# Designing a minibinder for RNA 2',3'-cyclic phosphodiesterase

The target, RNA 2',3'-cyclic phosphodiesterase from Chloroflexota: MRRRSGDWGGLWYNLGTMTTIRTFIAIELSDAARTALAGLQNRLKTISPPHSVRWTAVQNIHLTLHFLGDTPAENIDAIGQVLQAAAETVPPFEVNLGRLGCFPNTRRPRVLWAGLMDTPPALPELHRRLGVQLAQEIGFAPETRPYAPHLTLGRVKNGIPARHLRQLSQAIEQAQPGVGKLATLHVAEIRLIKSQLKPTGAIYSPLHTARLGG

The starting binder, 70 residues long: QDYEDYWVDPMEIDQALAEIFISGASGAKIEEFMRLLSQAMNNPEELEALFDELEDELDELEELAEEEEQ

A model of the two together, with the target as the first chain:
Amino acid sequence: MRRRSGDWGGLWYNLGTMTTIRTFIAIELSDAARTALAGLQNRLKTISPPHSVRWTAVQNIHLTLHFLGDTPAENIDAIGQVLQAAAETVPPFEVNLGRLGCFPNTRRPRVLWAGLMDTPPALPELHRRLGVQLAQEIGFAPETRPYAPHLTLGRVKNGIPARHLRQLSQAIEQAQPGVGKLATLHVAEIRLIKSQLKPTGAIYSPLHTARLGG
Amino acid sequence: QDYEDYWVDPMEIDQALAEIFISGASGAKIEEFMRLLSQAMNNPEELEALFDELEDELDELEELAEEEEQ
Repeated sequence: MRRRSGDWGGLWYNLGTMTTIRTFIAIELSDAARTALAGLQNRLKTISPPHSVRWTAVQNIHLTLHFLGDTPAENIDAIGQVLQAAAETVPPFEVNLGRLGCFPNTRRPRVLWAGLMDTPPALPELHRRLGVQLAQEIGFAPETRPYAPHLTLGRVKNGIPARHLRQLSQAIEQAQPGVGKLATLHVAEIRLIKSQLKPTGAIYSPLHTARLGG
Repeated sequence: QDYEDYWVDPMEIDQALAEIFISGASGAKIEEFMRLLSQAMNNPEELEALFDELEDELDELEELAEEEEQ
């Protein structure tokens, strides 16, 4: 195993004759959707105890289909063909972003998210077709977790006082009924995205883009 | 909906890693967490443990940055 030295070396080092690229498959958000999510974040900041939540940068939010992680570079073109084949079978569709929720639940809020008002059948079907073809073509392990499409708004810190956690839980529960539809997202393509972690932030670069057909 | 057994998405951990690097973690620390994520991707209990480790690391890095500003 060869490793580059220094603080940067581990993110790009070679494993013998193999190089890996961190990747995921996602739907990009529109500027209008990002603006709507930022608005919801600002509402939540106002009602949250100070220093309780790590808020996600809205430019980093994607509607993720599959997180692939460390991906052998020689698989990238095959994954691109998987994206193309799956996308051709699905016509463009709309996603209505909305609702406010928490993982695992509002009594134990660890992740705050915006969801989907009504998940269009095309979205979980696209996720399923991608998963089957990824397993067949590159041996990517079949997904065992139910697909739960969501848009992360923030992560709750571990070290906050119990009283602040209770305040946050109550604030979220009180806000949920007033959060409805945030935006409509027109989905016409899916992307294989490279994730590069740098001291200055994450850099997301498209490796492949596949247009929906149908 | 009940998410108790599978609420941690690996994408949440990837996002936390980016924040840890921004906050000054060494490349070696990032490599360690990336290896742990690869091992945990299909194990909900390991993903939750890793999520907690990353949030603890972020808390520590924030405390160090505040001390340096003092």

The site consists mostly of target strands and loops. It mixes basic residues (R22, R54, R110, R155), hydrophobic surfaces (F67, F103, V111, L197) and polar groups (H150, T152, S195). The binder meets it with an N-terminal loop and three helices.

Every effect here is judged from a modelled interface, so structures and outcomes are both computed, not measured. All substitutions are in the binder, and each variant is built on and compared with the running best, initially the starting design.

## E12R and E48H

Problem: In helix 1, E12 hydrogen-bonds to target H150 and T152. In helix 3, E48 forms a salt bridge with target R108. What happens when both acids are replaced?

Solution: The pair is predicted to destabilize the complex greatly, leaving no reliable pose. Arginine near target R155 may be repelled, but either substitution could be responsible.

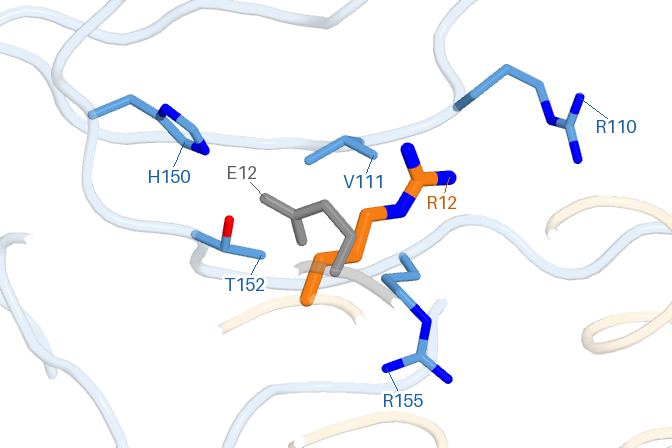
E12R overlaid on the earlier pose near target H150, T152 and R155, with the old side chain gray, the new one orange and target residues blue. The close-ups each come from a single predicted structure, whose polar contacts are dashed; the text counts only contacts that most of the models share.

## E4K and E62D

Problem: E4 touches target P104 and hydrogen-bonds to N105, while E62 pairs with target R54 and K157. What follows from reversing one charge and shortening the other side chain?

Solution: Predicted stability hardly moves. K4 finds no steady partner and D62 keeps both salt bridges, suggesting that E4's contacts matter little.

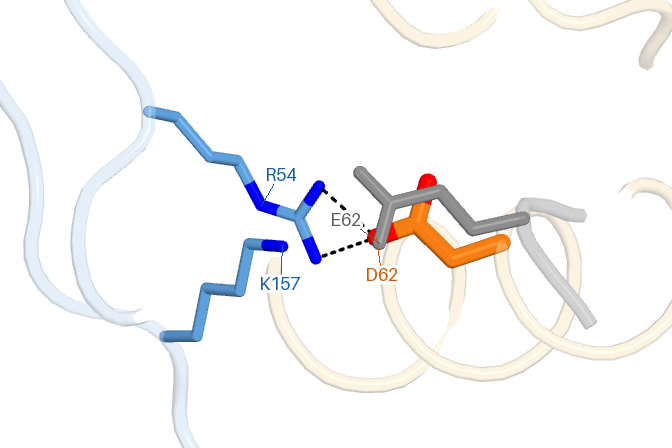
E62D beside target R54 and K157.

## D14E

Problem: In helix 1, D14 pairs with target R22, lies against F67 and hydrogen-bonds to S195. What does an extra methylene do?

Solution: It is predicted to stabilize the complex, and this variant becomes the running best. E14 keeps those partners and also reaches target L197, so the added length probably improves packing while preserving the polar bonds.

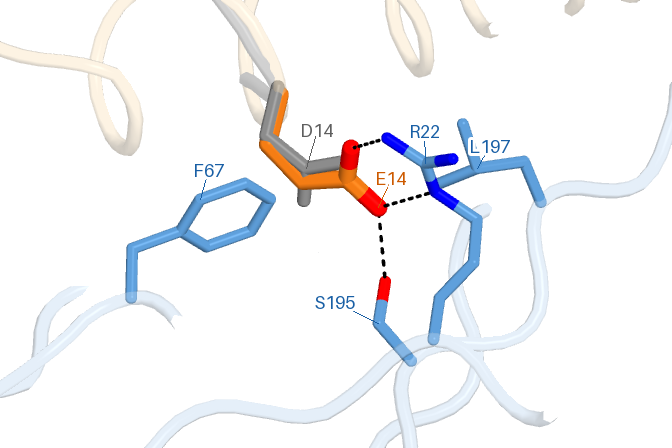
D14E among target R22, F67, S195 and L197.

## P10E

Problem: P10, early in helix 1, rests on target F67. How does glutamate fare here?

Solution: The predicted effect is neutral. E10 still meets target F67 and adds a salt bridge to R145, but binder D9 and M41 lose some packing, which may offset the gain.

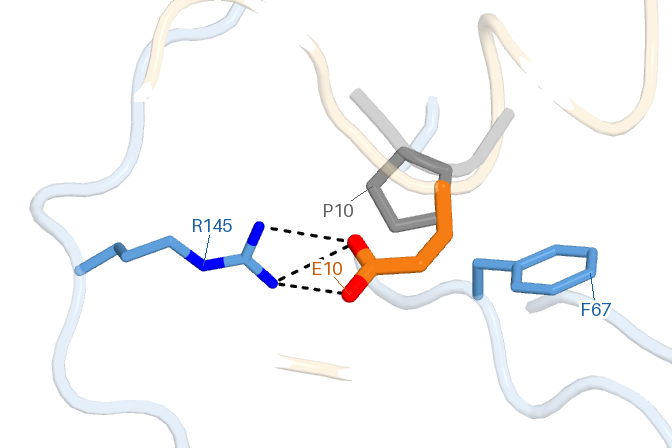
P10E with target F67 and R145.

## W7L and M41F

Problem: Loop residue W7 lies against target F103, P104 and R110. In helix 2, M41 touches target F67, L68 and F140. What if the first shrinks and the second becomes aromatic?

Solution: Together they are predicted to destabilize the complex. L7 retains only target P104, while F41 trades target L68 for E143. Losing the broad indole surface is a plausible cause, though neither substitution is tested alone.

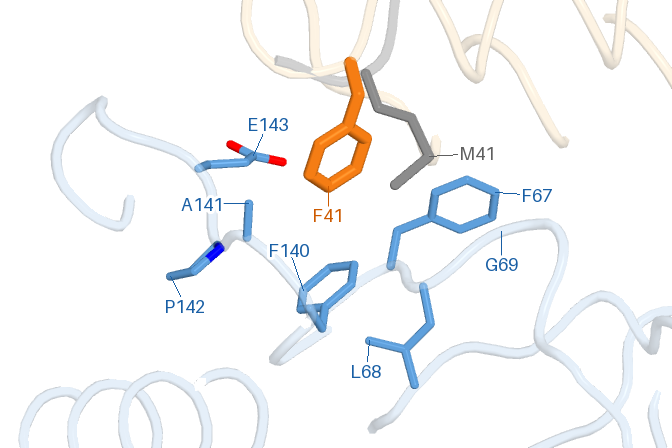
M41F near target F67, L68, F140 and E143.

## E12Q and Q15L

Problem: E12 contacts target V111, H150 and T152, and Q15 hydrogen-bonds to the backbone of target N60. How do an amide and a leucine compare?

Solution: A large destabilization is predicted, and the binder cannot be placed confidently. Glutamine nearly matches glutamate in size, so the charge may matter, although leucine also removes Q15's hydrogen-bonding group.

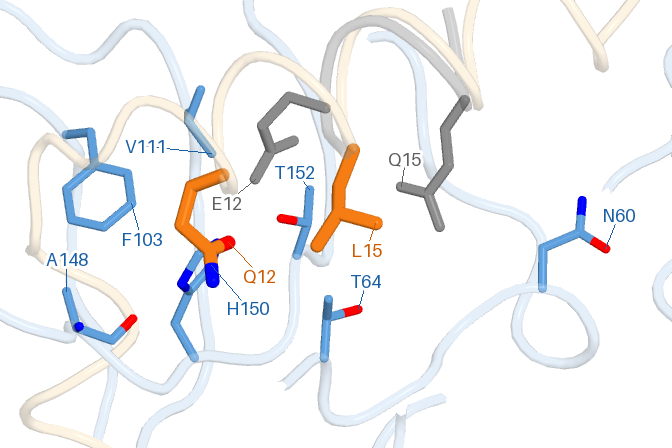
E12Q and Q15L overlaid on the earlier pose near target N60, H150 and T152.

## I22E and L58I

Problem: I22 in helix 1 sits against target G201, and L58 in helix 3 against target R54. What do a new charge and different branching bring?

Solution: Modelled stability stays about level. Both replacements keep their partners, suggesting that these contacts need no exact fit.

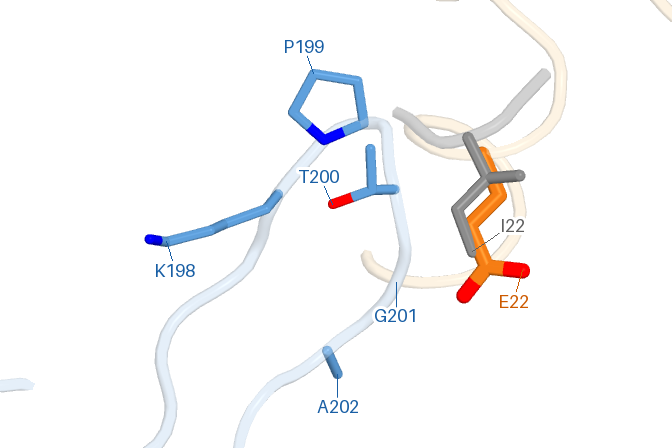
I22E beside target P199, T200 and G201.

## D59I

Problem: D59 in helix 3 forms a salt bridge with target R54. What does a hydrophobic replacement do?

Solution: It makes little predicted difference. I59 gives up the bridge and leans on target N158. Binder E55 and E62 also pair with target R54, which may make this acid redundant.

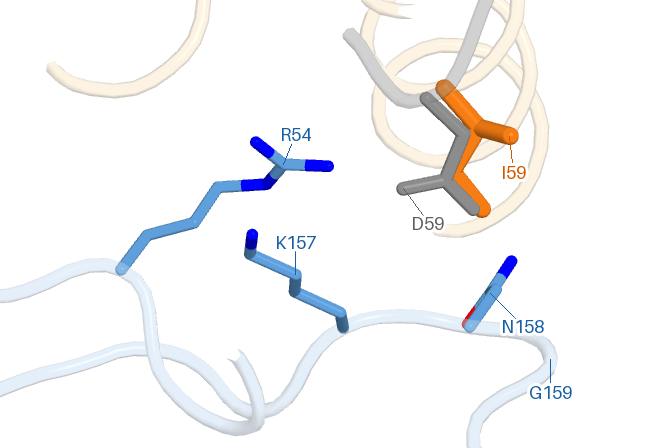
D59I near target R54 and N158.

## Y6D and D59E

Problem: Loop residue Y6 lies against target R145, and D59 pairs with target R54. What if the ring becomes an acid and the aspartate lengthens?

Solution: Neither stabilization nor destabilization is predicted. D6 touches target R145 and adds a backbone hydrogen bond to it, while E59 keeps the salt bridge. The ring appears dispensable.

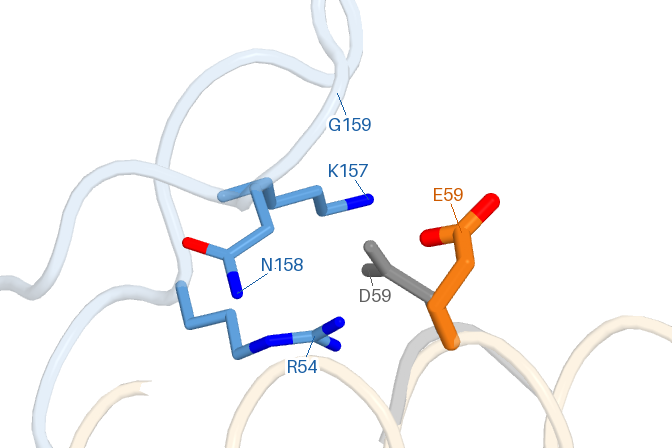
D59E near target R54, K157 and N158.

## E12K and A18V

Problem: E12 hydrogen-bonds to target H150 and T152, while A18, further along helix 1, grazes target L197 and A202. How do lysine and valine fare?

Solution: The variant is predicted to destabilize the complex severely and has no dependable pose. Valine may contribute, but every variant replacing E12 behaves this way, which points to a need for its carboxylate.

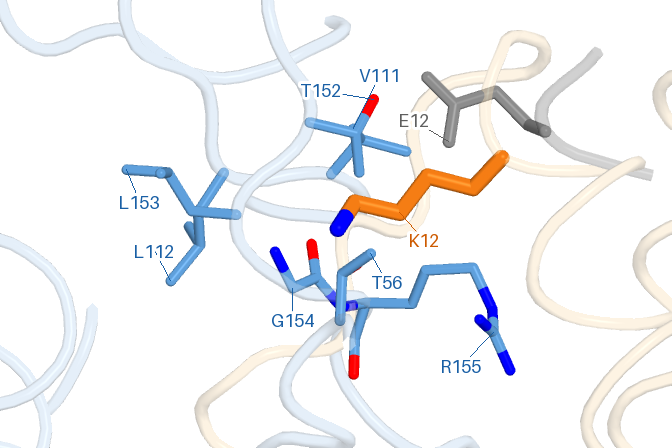
E12K overlaid on the earlier pose near target V111, T152 and R155.

## N42G and L58I

Problem: Loop residue N42 brushes target A141, P142 and E143, and L58 touches target R54. What comes of removing one side chain and reshaping the other?

Solution: The prediction is essentially unchanged. G42 has no lasting contact, and I58 stays on target R54. A few contacts vanish elsewhere, including binder E19's bridge to target R155, apparently at little cost.

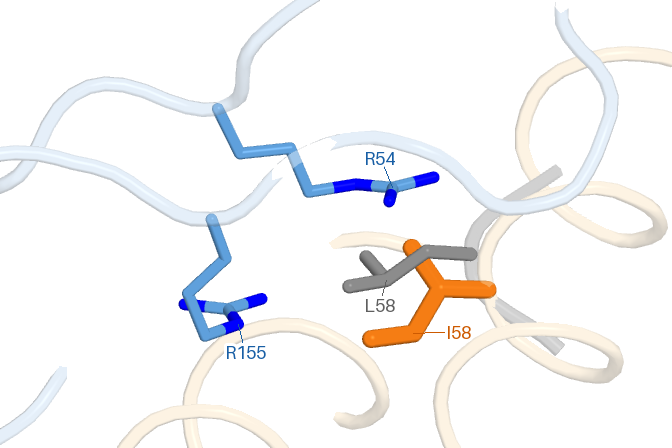
L58I beside target R54 and R155.

## Y6G and A16Q

Problem: Y6 rests on target R145, and A16 in helix 1 only just reaches target R155. What happens when the first shrinks and the second grows?

Solution: The pair is predicted to stabilize the complex and joins D14E in the running best. G6 scarcely meets target R145, while Q16 and E12 now lie against target R155. Binder Q15 gains a hydrogen bond to target Y204, and E12 loses its bond to target H150. Closer packing or a more flexible loop could explain the gain, and the two substitutions cannot be separated.

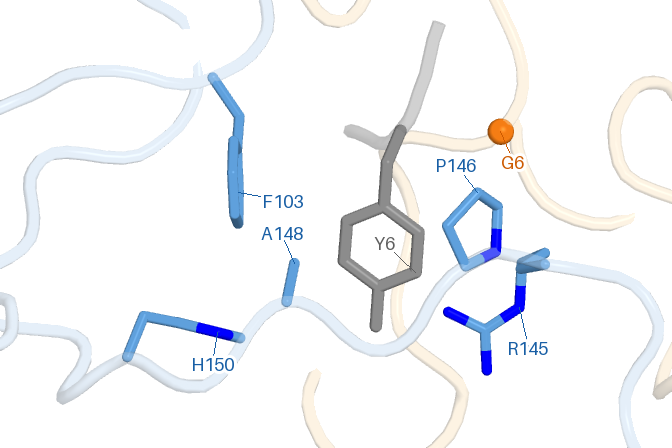
Y6G near target F103, R145 and H150.

## D59E

Problem: D59 still pairs with target R54. What does lengthening it alone do in the new running best?

Solution: Computed stability is much the same. E59 only skims target R54, again suggesting that this salt bridge is optional.

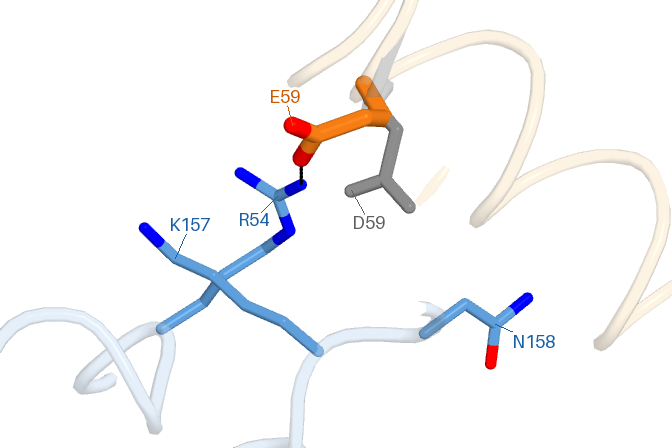
D59E with target R54, K157 and N158.

## L17V

Problem: L17 in helix 1 contacts target L197. How does a smaller hydrophobic residue compare?

Solution: The two are about equal in predicted stability, probably because V17 still reaches target L197.

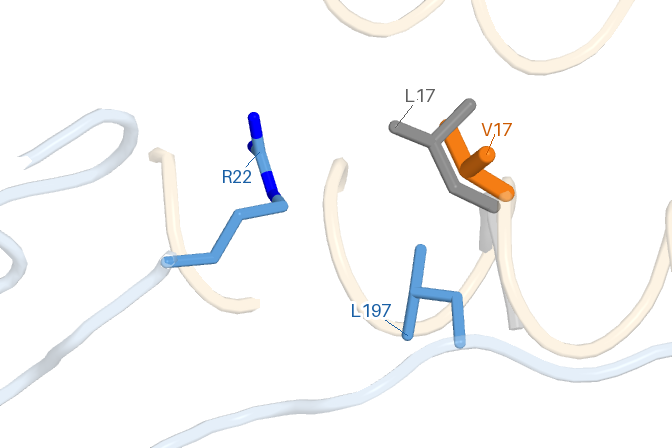
L17V near target R22 and L197.

## L37H and L58I

Problem: L37 in helix 2 lies against target F67, and L58 against target R54. What follows when both leucines change?

Solution: Strong destabilization of the complex is predicted. H37 still touches target F67 and hydrogen-bonds to R22, while I58 has no steady partner. Binder W7 shifts from target P104 and R110 to R145 and A148, and E12 loses its hydrogen bond to target T152. Since earlier variants tolerate L58I, the likelier cause is polar histidine in a hydrophobic patch, though it is not tested alone.

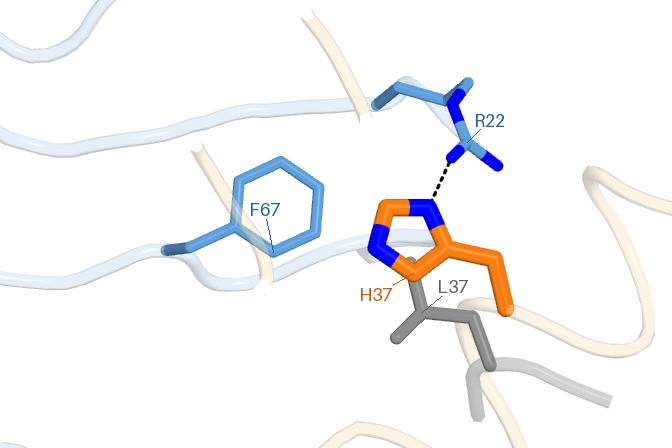
L37H beside target R22 and F67.

## A18G

Problem: A18 lightly touches target L197 and A202. What does deleting its methyl group do?

Solution: No appreciable change is predicted. G18 still grazes target L197, and the methyl seems to contribute little.

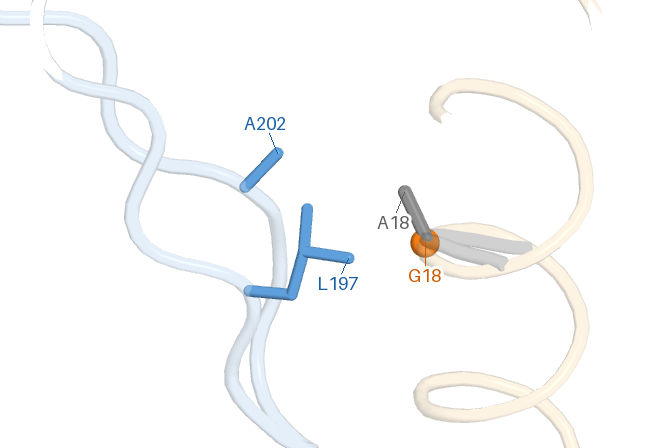
A18G near target L197 and A202.

## The design with Y6G, D14E and A16Q

The best design overall: QDYEDGWVDPMEIEQQLAEIFISGASGAKIEEFMRLLSQAMNNPEELEALFDELEDELDELEELAEEEEQ

Relative to the start, its three substitutions are predicted to stabilize the complex greatly, and the interface is modelled with confidence.

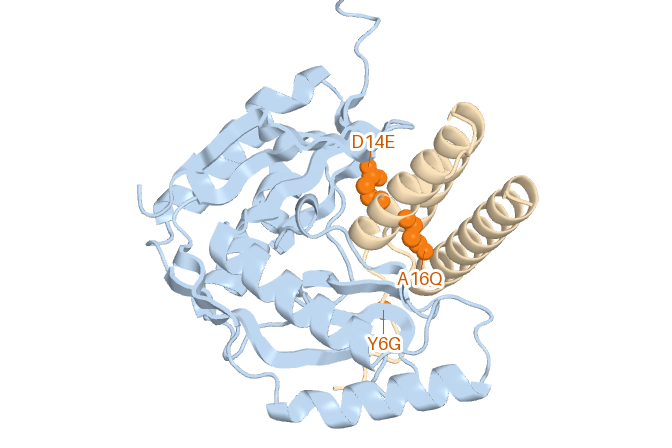
The whole final complex, with the target pale blue, the binder pale orange and the side chains that differ from the start as orange spheres.

## What this target wants

The predictions favor glutamates at binder positions 12 and 14: the first beside target T152 and R155, the second reaching target R22, S195 and L197. Only D14E shows its benefit in isolation. Glycine at 6 and glutamine at 16 are favored as a pair.

Around these, the predictions favor hydrophobic packing, with a large aromatic at binder position 7 against target F103 and P104, and binder L37 and M41 against target F67. Binder M11, F21 and F51 also line the interface but are untested. Helix 3 offers acids to target R54, R110 and K157, although the one at position 59 appears expendable.

Binder positions 4, 10, 17, 22, 42, 59 and 62 accept the substitutions tried without clear predicted gain. On the evidence of paired substitutions, the changes to avoid are neutralizing or reversing the charge of E12, making position 37 polar, and shrinking W7 while enlarging M41.